Interviewer: What surface does the binder cover?

Designer: A patch of NADH-quinone oxidoreductase from a candidate division Zixibacteria bacterium, formed by strands, a helix and long loops that mix hydrophobic and charged side chains. These structures and binding effects are model predictions, and experiments might disagree.

Interviewer: The target is MQNEQLVSQLVEKFGAQAEKVELNPAQPALVVDKSILVEFLKQIKEDENFKIDYLSCISAVDYLENGMEMNYHLCSIELRYKLTVKVKLDREKPEVPTIREIHPGADWHEREAWELFGIDIKGHPNLKTLLLPEDWKDGWPMRRDWEGNDDFVKMPEF

The starting minibinder is SPEEEDLAQHEEGIVILPEPMAMYMIAKENGMLKELIKELYRLLIKYRGNKHAIIAISIILNKAMR

Here is the predicted structure of the unmutated complex.
């Protein structure tokens, strides 16, 4: 089954809860509501027609007044599918459920998204910093409106 | 380019550091922190006009220097 047919079949199966994104046909993407995220990932992992069983990485995007977005970059090792699952978030209260029970490799990617963007990973057992100091209290550095910290931000010399 | 991966295209206006903890852990576990620090300073120069790239690189640099 080719990637374009993959997205079409997923949209048919999940109906209004999944929306096709037409940005890059070589990397098909879907927008999925956060309320069905965990069940969606479980079903596409366990379904013999999809076998989306590998999480490559998680990325987050801050669109300022247009909200935030979590991106789960997935593939099927056996069937060679690639799929990006996107979850739109409210910027004032950005929350997603943890997916660690479906993809254990998500654990520290989720902590990374939390510490850098301030996205609350609901149900994560250990939200503490990975890259930032343990006593960090200067906000969420990867947010587009972060004002910076002169002692922390390195400036290149000319 | 139009053939760039969907991730890169979606992050065009916002720099998202691809797997910063992986970069650090690979360097640390291989005894290559000095080399990582050198590369990160080179990247600071390369991306000096990009505020979010500078912030992302700084995050890894601060971790590696501690």
């Amino acid at each position: 089954m080719q990637n374009e047919q993959l997205v079409s079949q997923l949209v048919e199966k999940f109906g209004a809860q999944a929306e096709k994104v037409e940005l890059n046909p070589a990397q098909p993407a879907l927008v999925v509501d956060k309320s069905i995220l965990v069940e969606f990932l479980k079903q596409i992992k366990e379904d013999e027609n999809f076998k989306i069983d590998y999480l490559s990485c998680i990325s987050a995007v801050d669109y300022l007044e247009n909200g935030m977005e979590m991106n789960y970059h997935l593939c099927s090792i056996e069937l060679r599918y690639k799929l990006t699952v996107k979850v739109k978030l409210d910027r004032e209260k950005p929350e997603v459920p943890t997916i660690r029970e479906i993809h254990p490799g998500a654990d520290w990617h989720e902590r990374e998204a939390w510490e850098l963007f301030g996205i609350d990973i609901k149900g994560h057992p250990n939200l503490k910093t990975l890259l930032l100091p343990e006593d960090w209290k200067d906000g969420w550095p990867m947010r587009r409106d972060w004002e910076g910290n002169d002692d922390f931000v390195k400036m290149p010399e000319f | 380019s139009p053939e760039e991966e969907d991730l890169a295209q979606h992050e065009e206006g916002i720099v998202i550091l691809p797997e910063p903890m992986a970069m650090y852990m690979i360097a640390k576990e291989n005894g290559m922190l000095k080399e990582l620090i050198k590369e990160l300073y080179r990247l600071l120069i390369k991306y000096r006009g990009n505020k979010h790239a500078i912030i992302a690189i700084s995050i890894i640099l601060n971790k590696a220097m501690r």

Mutations are in the binder, and the residues they touch are the target's. One candidate has K to S at position 51, which grazes W146, and I to V at 59, which sits among L116, L131, M142 and F152. How does it fare?

Designer: It ranks lower than the start, our incumbent, and has no reliable pose. Valine may underfill that hydrophobic pocket.

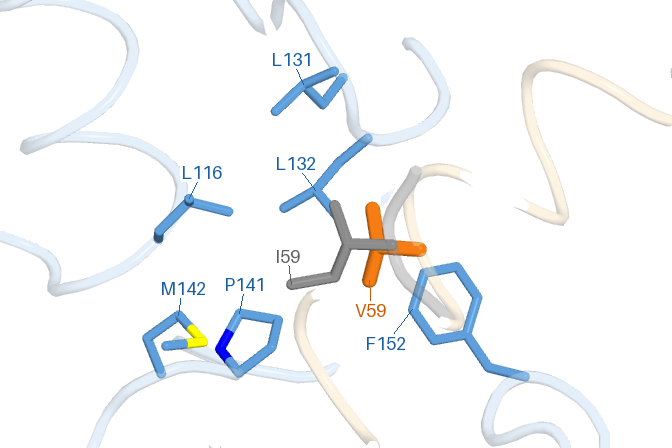
I to V at position 59, overlaid on the earlier pose near L116, L131, M142 and F152, with the old side chain gray, the new orange and target residues blue. Here and below, any dashes link polar atoms that lie close in one sampled model; the text follows the consensus of the predictions, so the two can differ.

Interviewer: What about E to A at position 5, with no regular partner, and R to F at 66, which hydrogen-bonds to L131's backbone and touches P133?

Designer: The predicted effect is negative, the placement uncertain. Phenylalanine lacks arginine's hydrogen-bond donors, which may matter here.

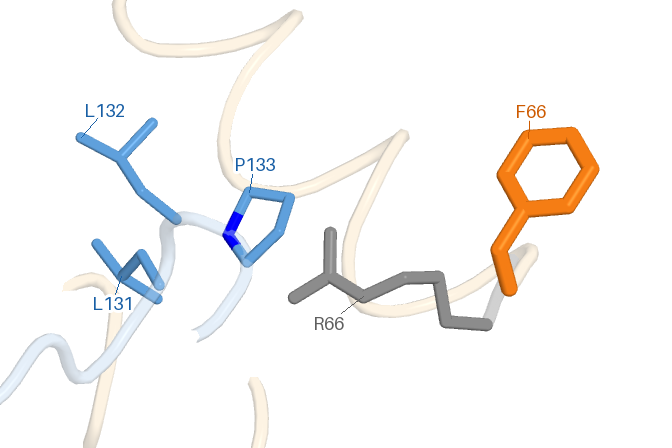
R to F at position 66, beside L131, L132 and P133.

Interviewer: Try L to G at position 17, A to G at 22 and R to A at 48. The leucine has no steady contact, the alanine brushes W108, and the arginine rests on F158.

Designer: The calculation disfavors this, leaving the pose unresolved. Two glycines could loosen helix 1.

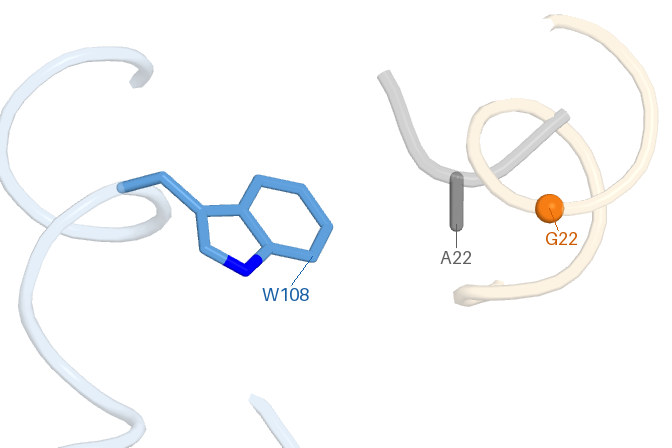
A to G at position 22, overlaid on the earlier pose near W108.

Interviewer: And H to Y at position 52, against R144, with M to E at 65, which lacks a partner?

Designer: That is predicted to be beneficial and becomes the incumbent. The tyrosine touches R144 and M142, hydrogen-bonding to the latter's backbone, while the glutamate forms a salt bridge with K154. Either could explain the gain.

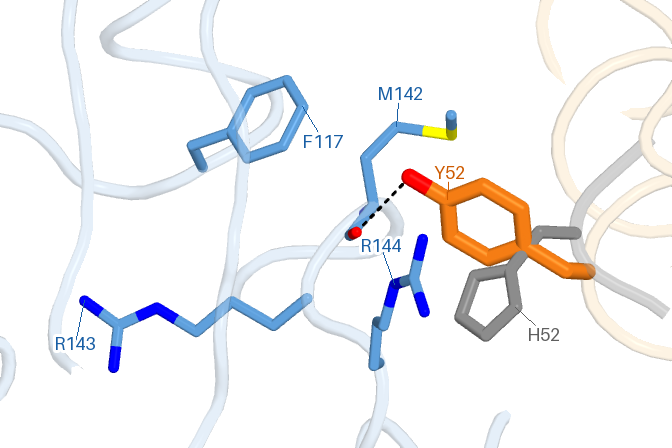
H to Y at position 52, among F117, M142, R143 and R144.

Interviewer: Take E to Q at position 12, E to D at 19 and A to K at 22. The glutamates skim R144 and C57 respectively; the alanine now has no regular contact.

Designer: It ranks far lower, with no dependable pose. Such marginal contacts don't explain the drop.

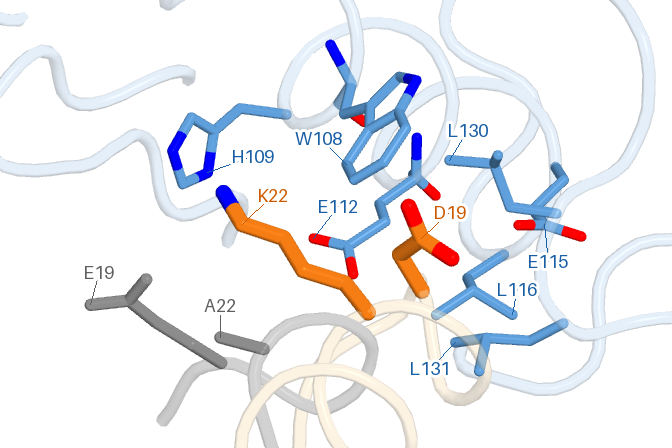
E to D at position 19 and A to K at 22, overlaid on the earlier pose near W108, H109 and E112.

Interviewer: Suppose L to W at position 44, against K154 and P156, joins I to G at 59, in the pocket, and R to E at 66, bonded to L131?

Designer: That is predicted to be strongly deleterious, and the docking is uncertain. Glycine presumably empties the pocket, and glutamate cannot donate arginine's hydrogen bond.

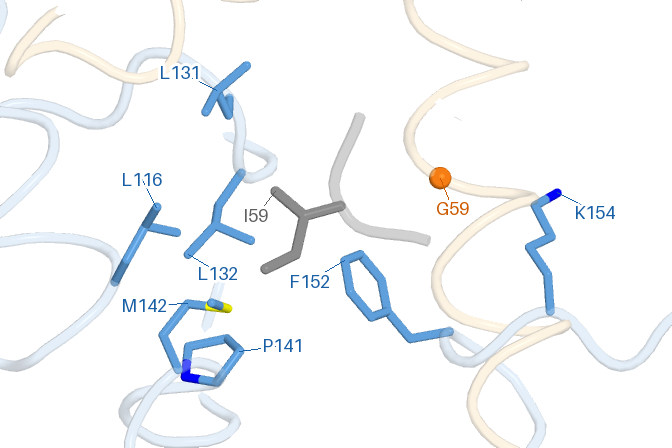
I to G at position 59, overlaid on the earlier pose near L116, L131, M142 and F152.

Interviewer: Consider P to D at position 2, I to R at 55 and S to N at 58. The proline is free, the isoleucine touches P141 and W146, and the serine meets V153 and hydrogen-bonds to K154's backbone.

Designer: The predicted effect is negative. The arginine bonds to P141's backbone and the asparagine touches F152 and V153, but the binder shifts, and its positions 44, 58, 61 and 65 lose K154. The larger side chains may displace helix 3.

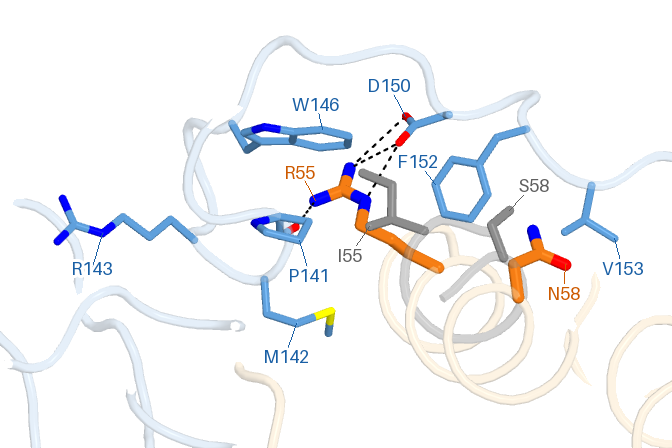
I to R at position 55 and S to N at 58, near P141, W146, F152 and V153.

Interviewer: What of E to D at position 19, skimming C57, with N to D at 62 and K to Q at 63, which hydrogen-bond to the backbones of F152 and L130 respectively?

Designer: Heavily disfavored by the calculation, with no clear pose. Aspartate cannot donate to a backbone carbonyl as asparagine can, one possible cause.

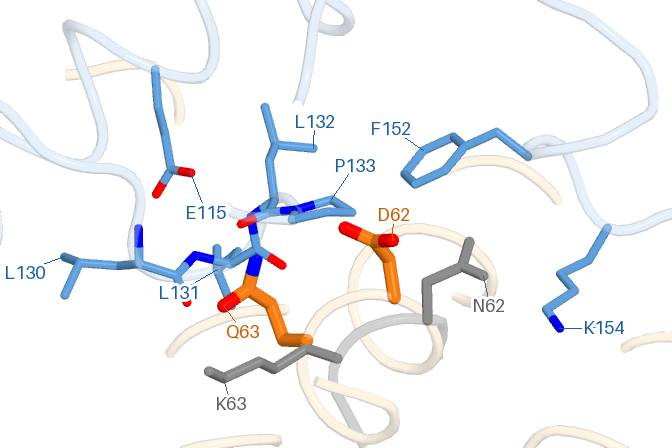
K to Q at position 63 and N to D at 62, overlaid on the earlier pose near L130 and F152.

Interviewer: How about E to D at position 12, grazing R144, I to V at 45, grazing P156 and E157, and R to A at 48, now without a partner?

Designer: This ranks much lower and cannot be placed reliably. The contacts offer little explanation.

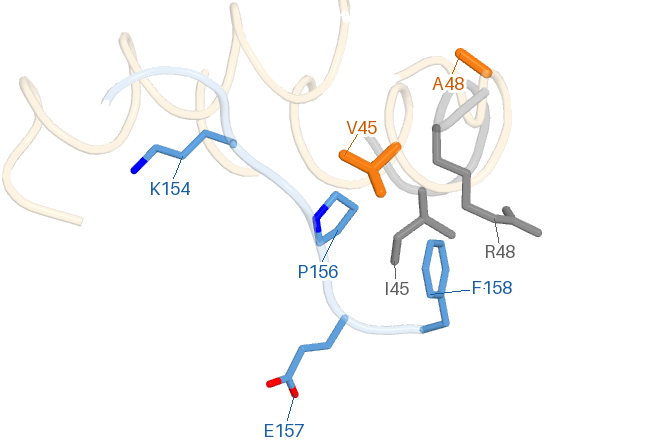
I to V at position 45 and R to A at 48, overlaid on the earlier pose near P156, E157 and F158.

Interviewer: Then E to L at position 19, L to K at 44 and I to K at 55? These positions lie by C57, by K154 and P156, and by P141 and W146.

Designer: The combination is predicted to be deleterious, its pose doubtful. Like arginine, lysine may be too long and charged for position 55.

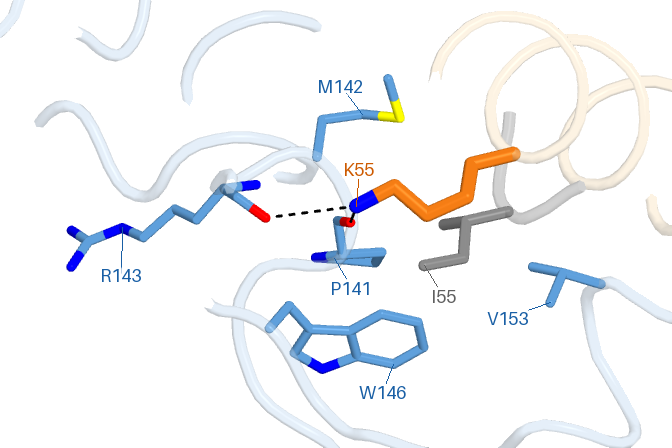
I to K at position 55, near P141, M142 and W146.

Interviewer: Another candidate has P to K at position 18, without a steady contact, Y to D at 41, brushing K154, and I to T at 55, on P141 and W146.

Designer: The predicted effect is strongly positive, making it the incumbent. The lysine forms a salt bridge with E112 and bonds to I58's backbone. The threonine keeps both partners, and the aspartate has none. The pose shifts, bringing binder D6 and L7 onto the target's R144. Removing proline may also steady helix 1, though no mutation is isolated.

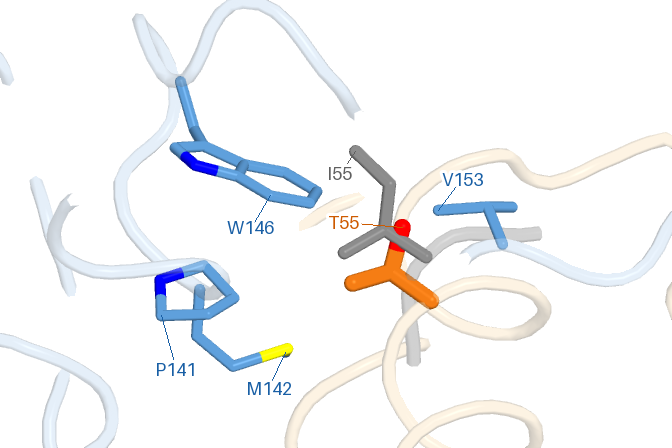
I to T at position 55, beside P141, M142, W146 and V153.

Interviewer: From there, what about D to Y at position 6, L to F at 7 and L to E at 17? The aspartate pairs with R144, the first leucine touches Y63 and R144, and the second E112 and L116.

Designer: It ranks far lower. The binder moves, neither ring finds a partner, and the glutamate only grazes S59. Losing the salt bridge and putting an acid near E112 probably both hurt.

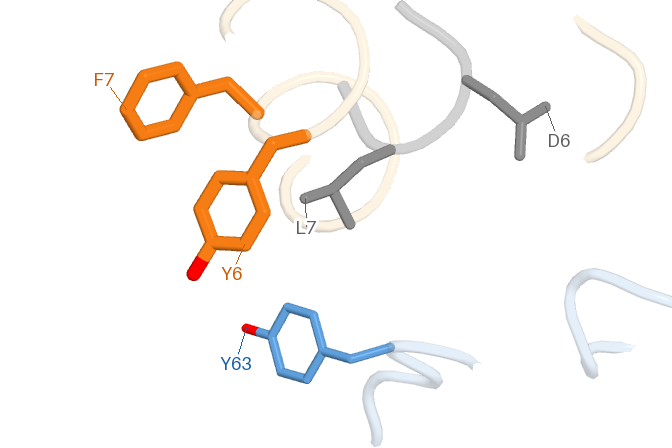
L to F at position 7 and D to Y at 6, near Y63, with the old binder overlaid on the new pose.

Interviewer: And L to W at position 7, on Y63 and R144, with A to V at 56, on M142, and K to M at 63, on L131?

Designer: The calculation strongly disfavors it and finds no trustworthy pose. Extra bulk at 7 or 56 may crowd the interface.

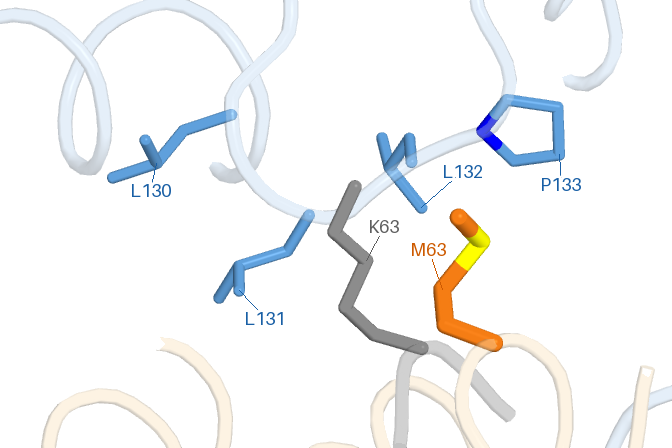
K to M at position 63, near L130, L131 and P133.

Interviewer: What if L to K at that same position 7 accompanies I to L at 14, against V61 and F117?

Designer: That is predicted to be neutral, so the incumbent stays. The new leucine keeps both partners, while the lysine only brushes Y63 and R144, suggesting that close packing there is dispensable.

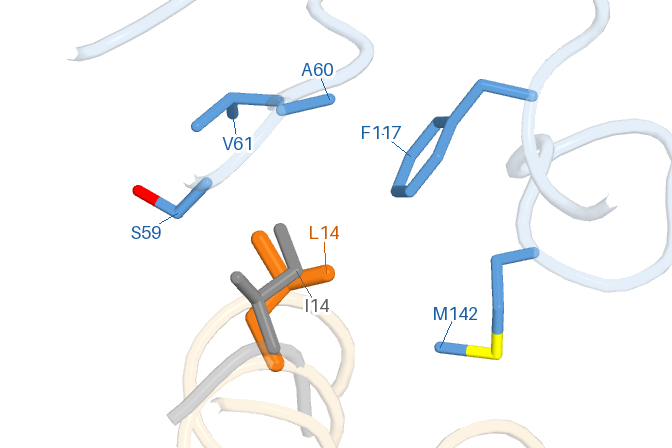
I to L at position 14, near V61, F117 and M142.

Interviewer: Or L to E at position 7, with I to S at 60, which has no partner, and K to A at 63, on L131?

Designer: It ranks about level, and the incumbent holds. The glutamate keeps Y63 and adds a salt bridge with R144, the serine grazes L131, and the alanine still touches it. Gains and losses may cancel.

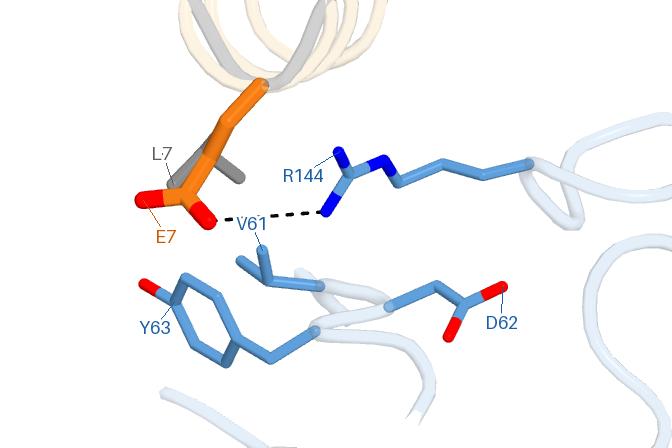
L to E at position 7, beside Y63 and R144.

Interviewer: Take L to K at position 44, Y to D at 52 and L to Q at 61, which touch P156, R144 and K154 respectively.

Designer: The predicted effect is negative. The lysine bonds to K154's backbone, but the aspartate barely reaches R144 and the glutamine loses contact. Reduced packing probably outweighs the new bond.

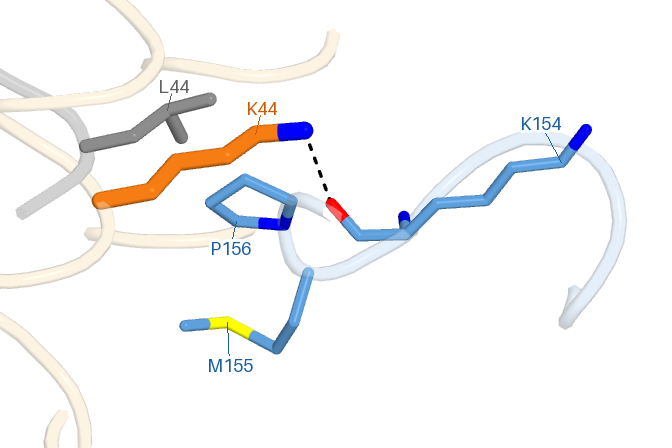
L to K at position 44, near K154, M155 and P156.

Interviewer: What about S to G at position 1, P to G at 20 and K to H at 28, none in steady contact?

Designer: The calculation favors it, and it becomes the incumbent. The new residues have no partners either, but binder L17 gains the target's M142, and binder K63 regains its bond to L130. The effect seems indirect, and its cause is unclear.

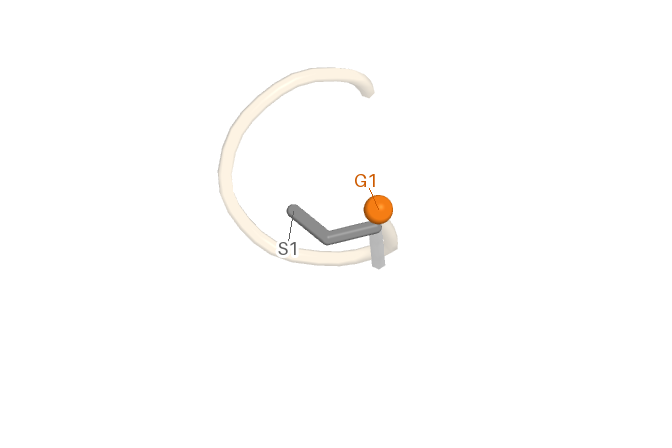
S to G at position 1, with no target residue close enough to draw.

Interviewer: And L to F at position 17, M to Y at 21 and Y to Q at 52? The leucine touches E112, L116 and M142, the methionine W108, L130 and L131, and the tyrosine rests on R144 and bonds to its backbone.

Designer: That ranks lower. The phenylalanine trades M142 for L131, the new tyrosine loses L130, and the glutamine only skims R144. The rings may fit less well than flexible chains.

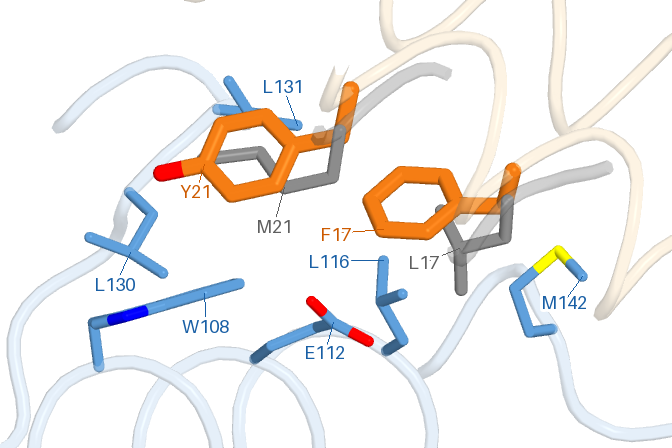
L to F at position 17 and M to Y at 21, among W108, E112, L116 and L131.

Interviewer: Which design is best overall?

Designer: The incumbent, which ranks far higher than the start and has a confidently predicted interface: GPEEEDLAQHEEGIVILKEGMAMYMIAHENGMLKELIKELDRLLIKYRGNKYAITAISIILNKAER

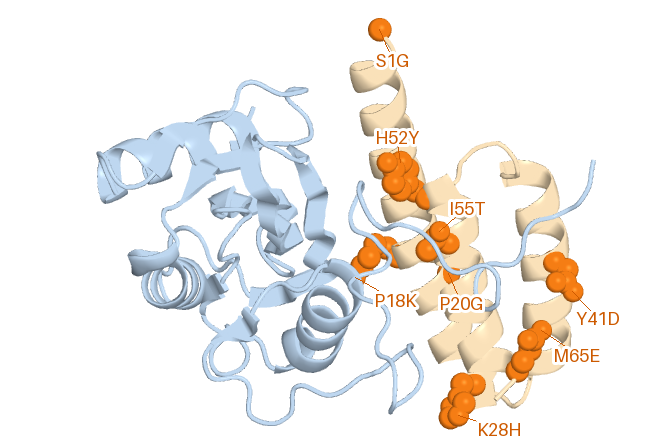
The final complex, target pale blue and binder pale orange, with side chains that differ from the start as orange spheres.

Interviewer: So what does this target want?

Designer: The predictions favor hydrophobic side chains at binder positions 14, 17, 21 and 59, covering the target's F117, L116, L131 and M142. Around these, they favor lysine at 18 for E112, acids at 3 and 6 for R144, tyrosine at 52 against R144, and glutamate at 65 for K154. Binder positions 55, 56 and 58 suit compact residues, while H10 and R66 hydrogen-bond to the target's backbone.

They disfavor shrinking 59, long basic chains at 55, rings at 6, 7, 17 or 21, and replacing Y52, N62 or R66. Since the mutations come in groups, each of these preferences is an inference.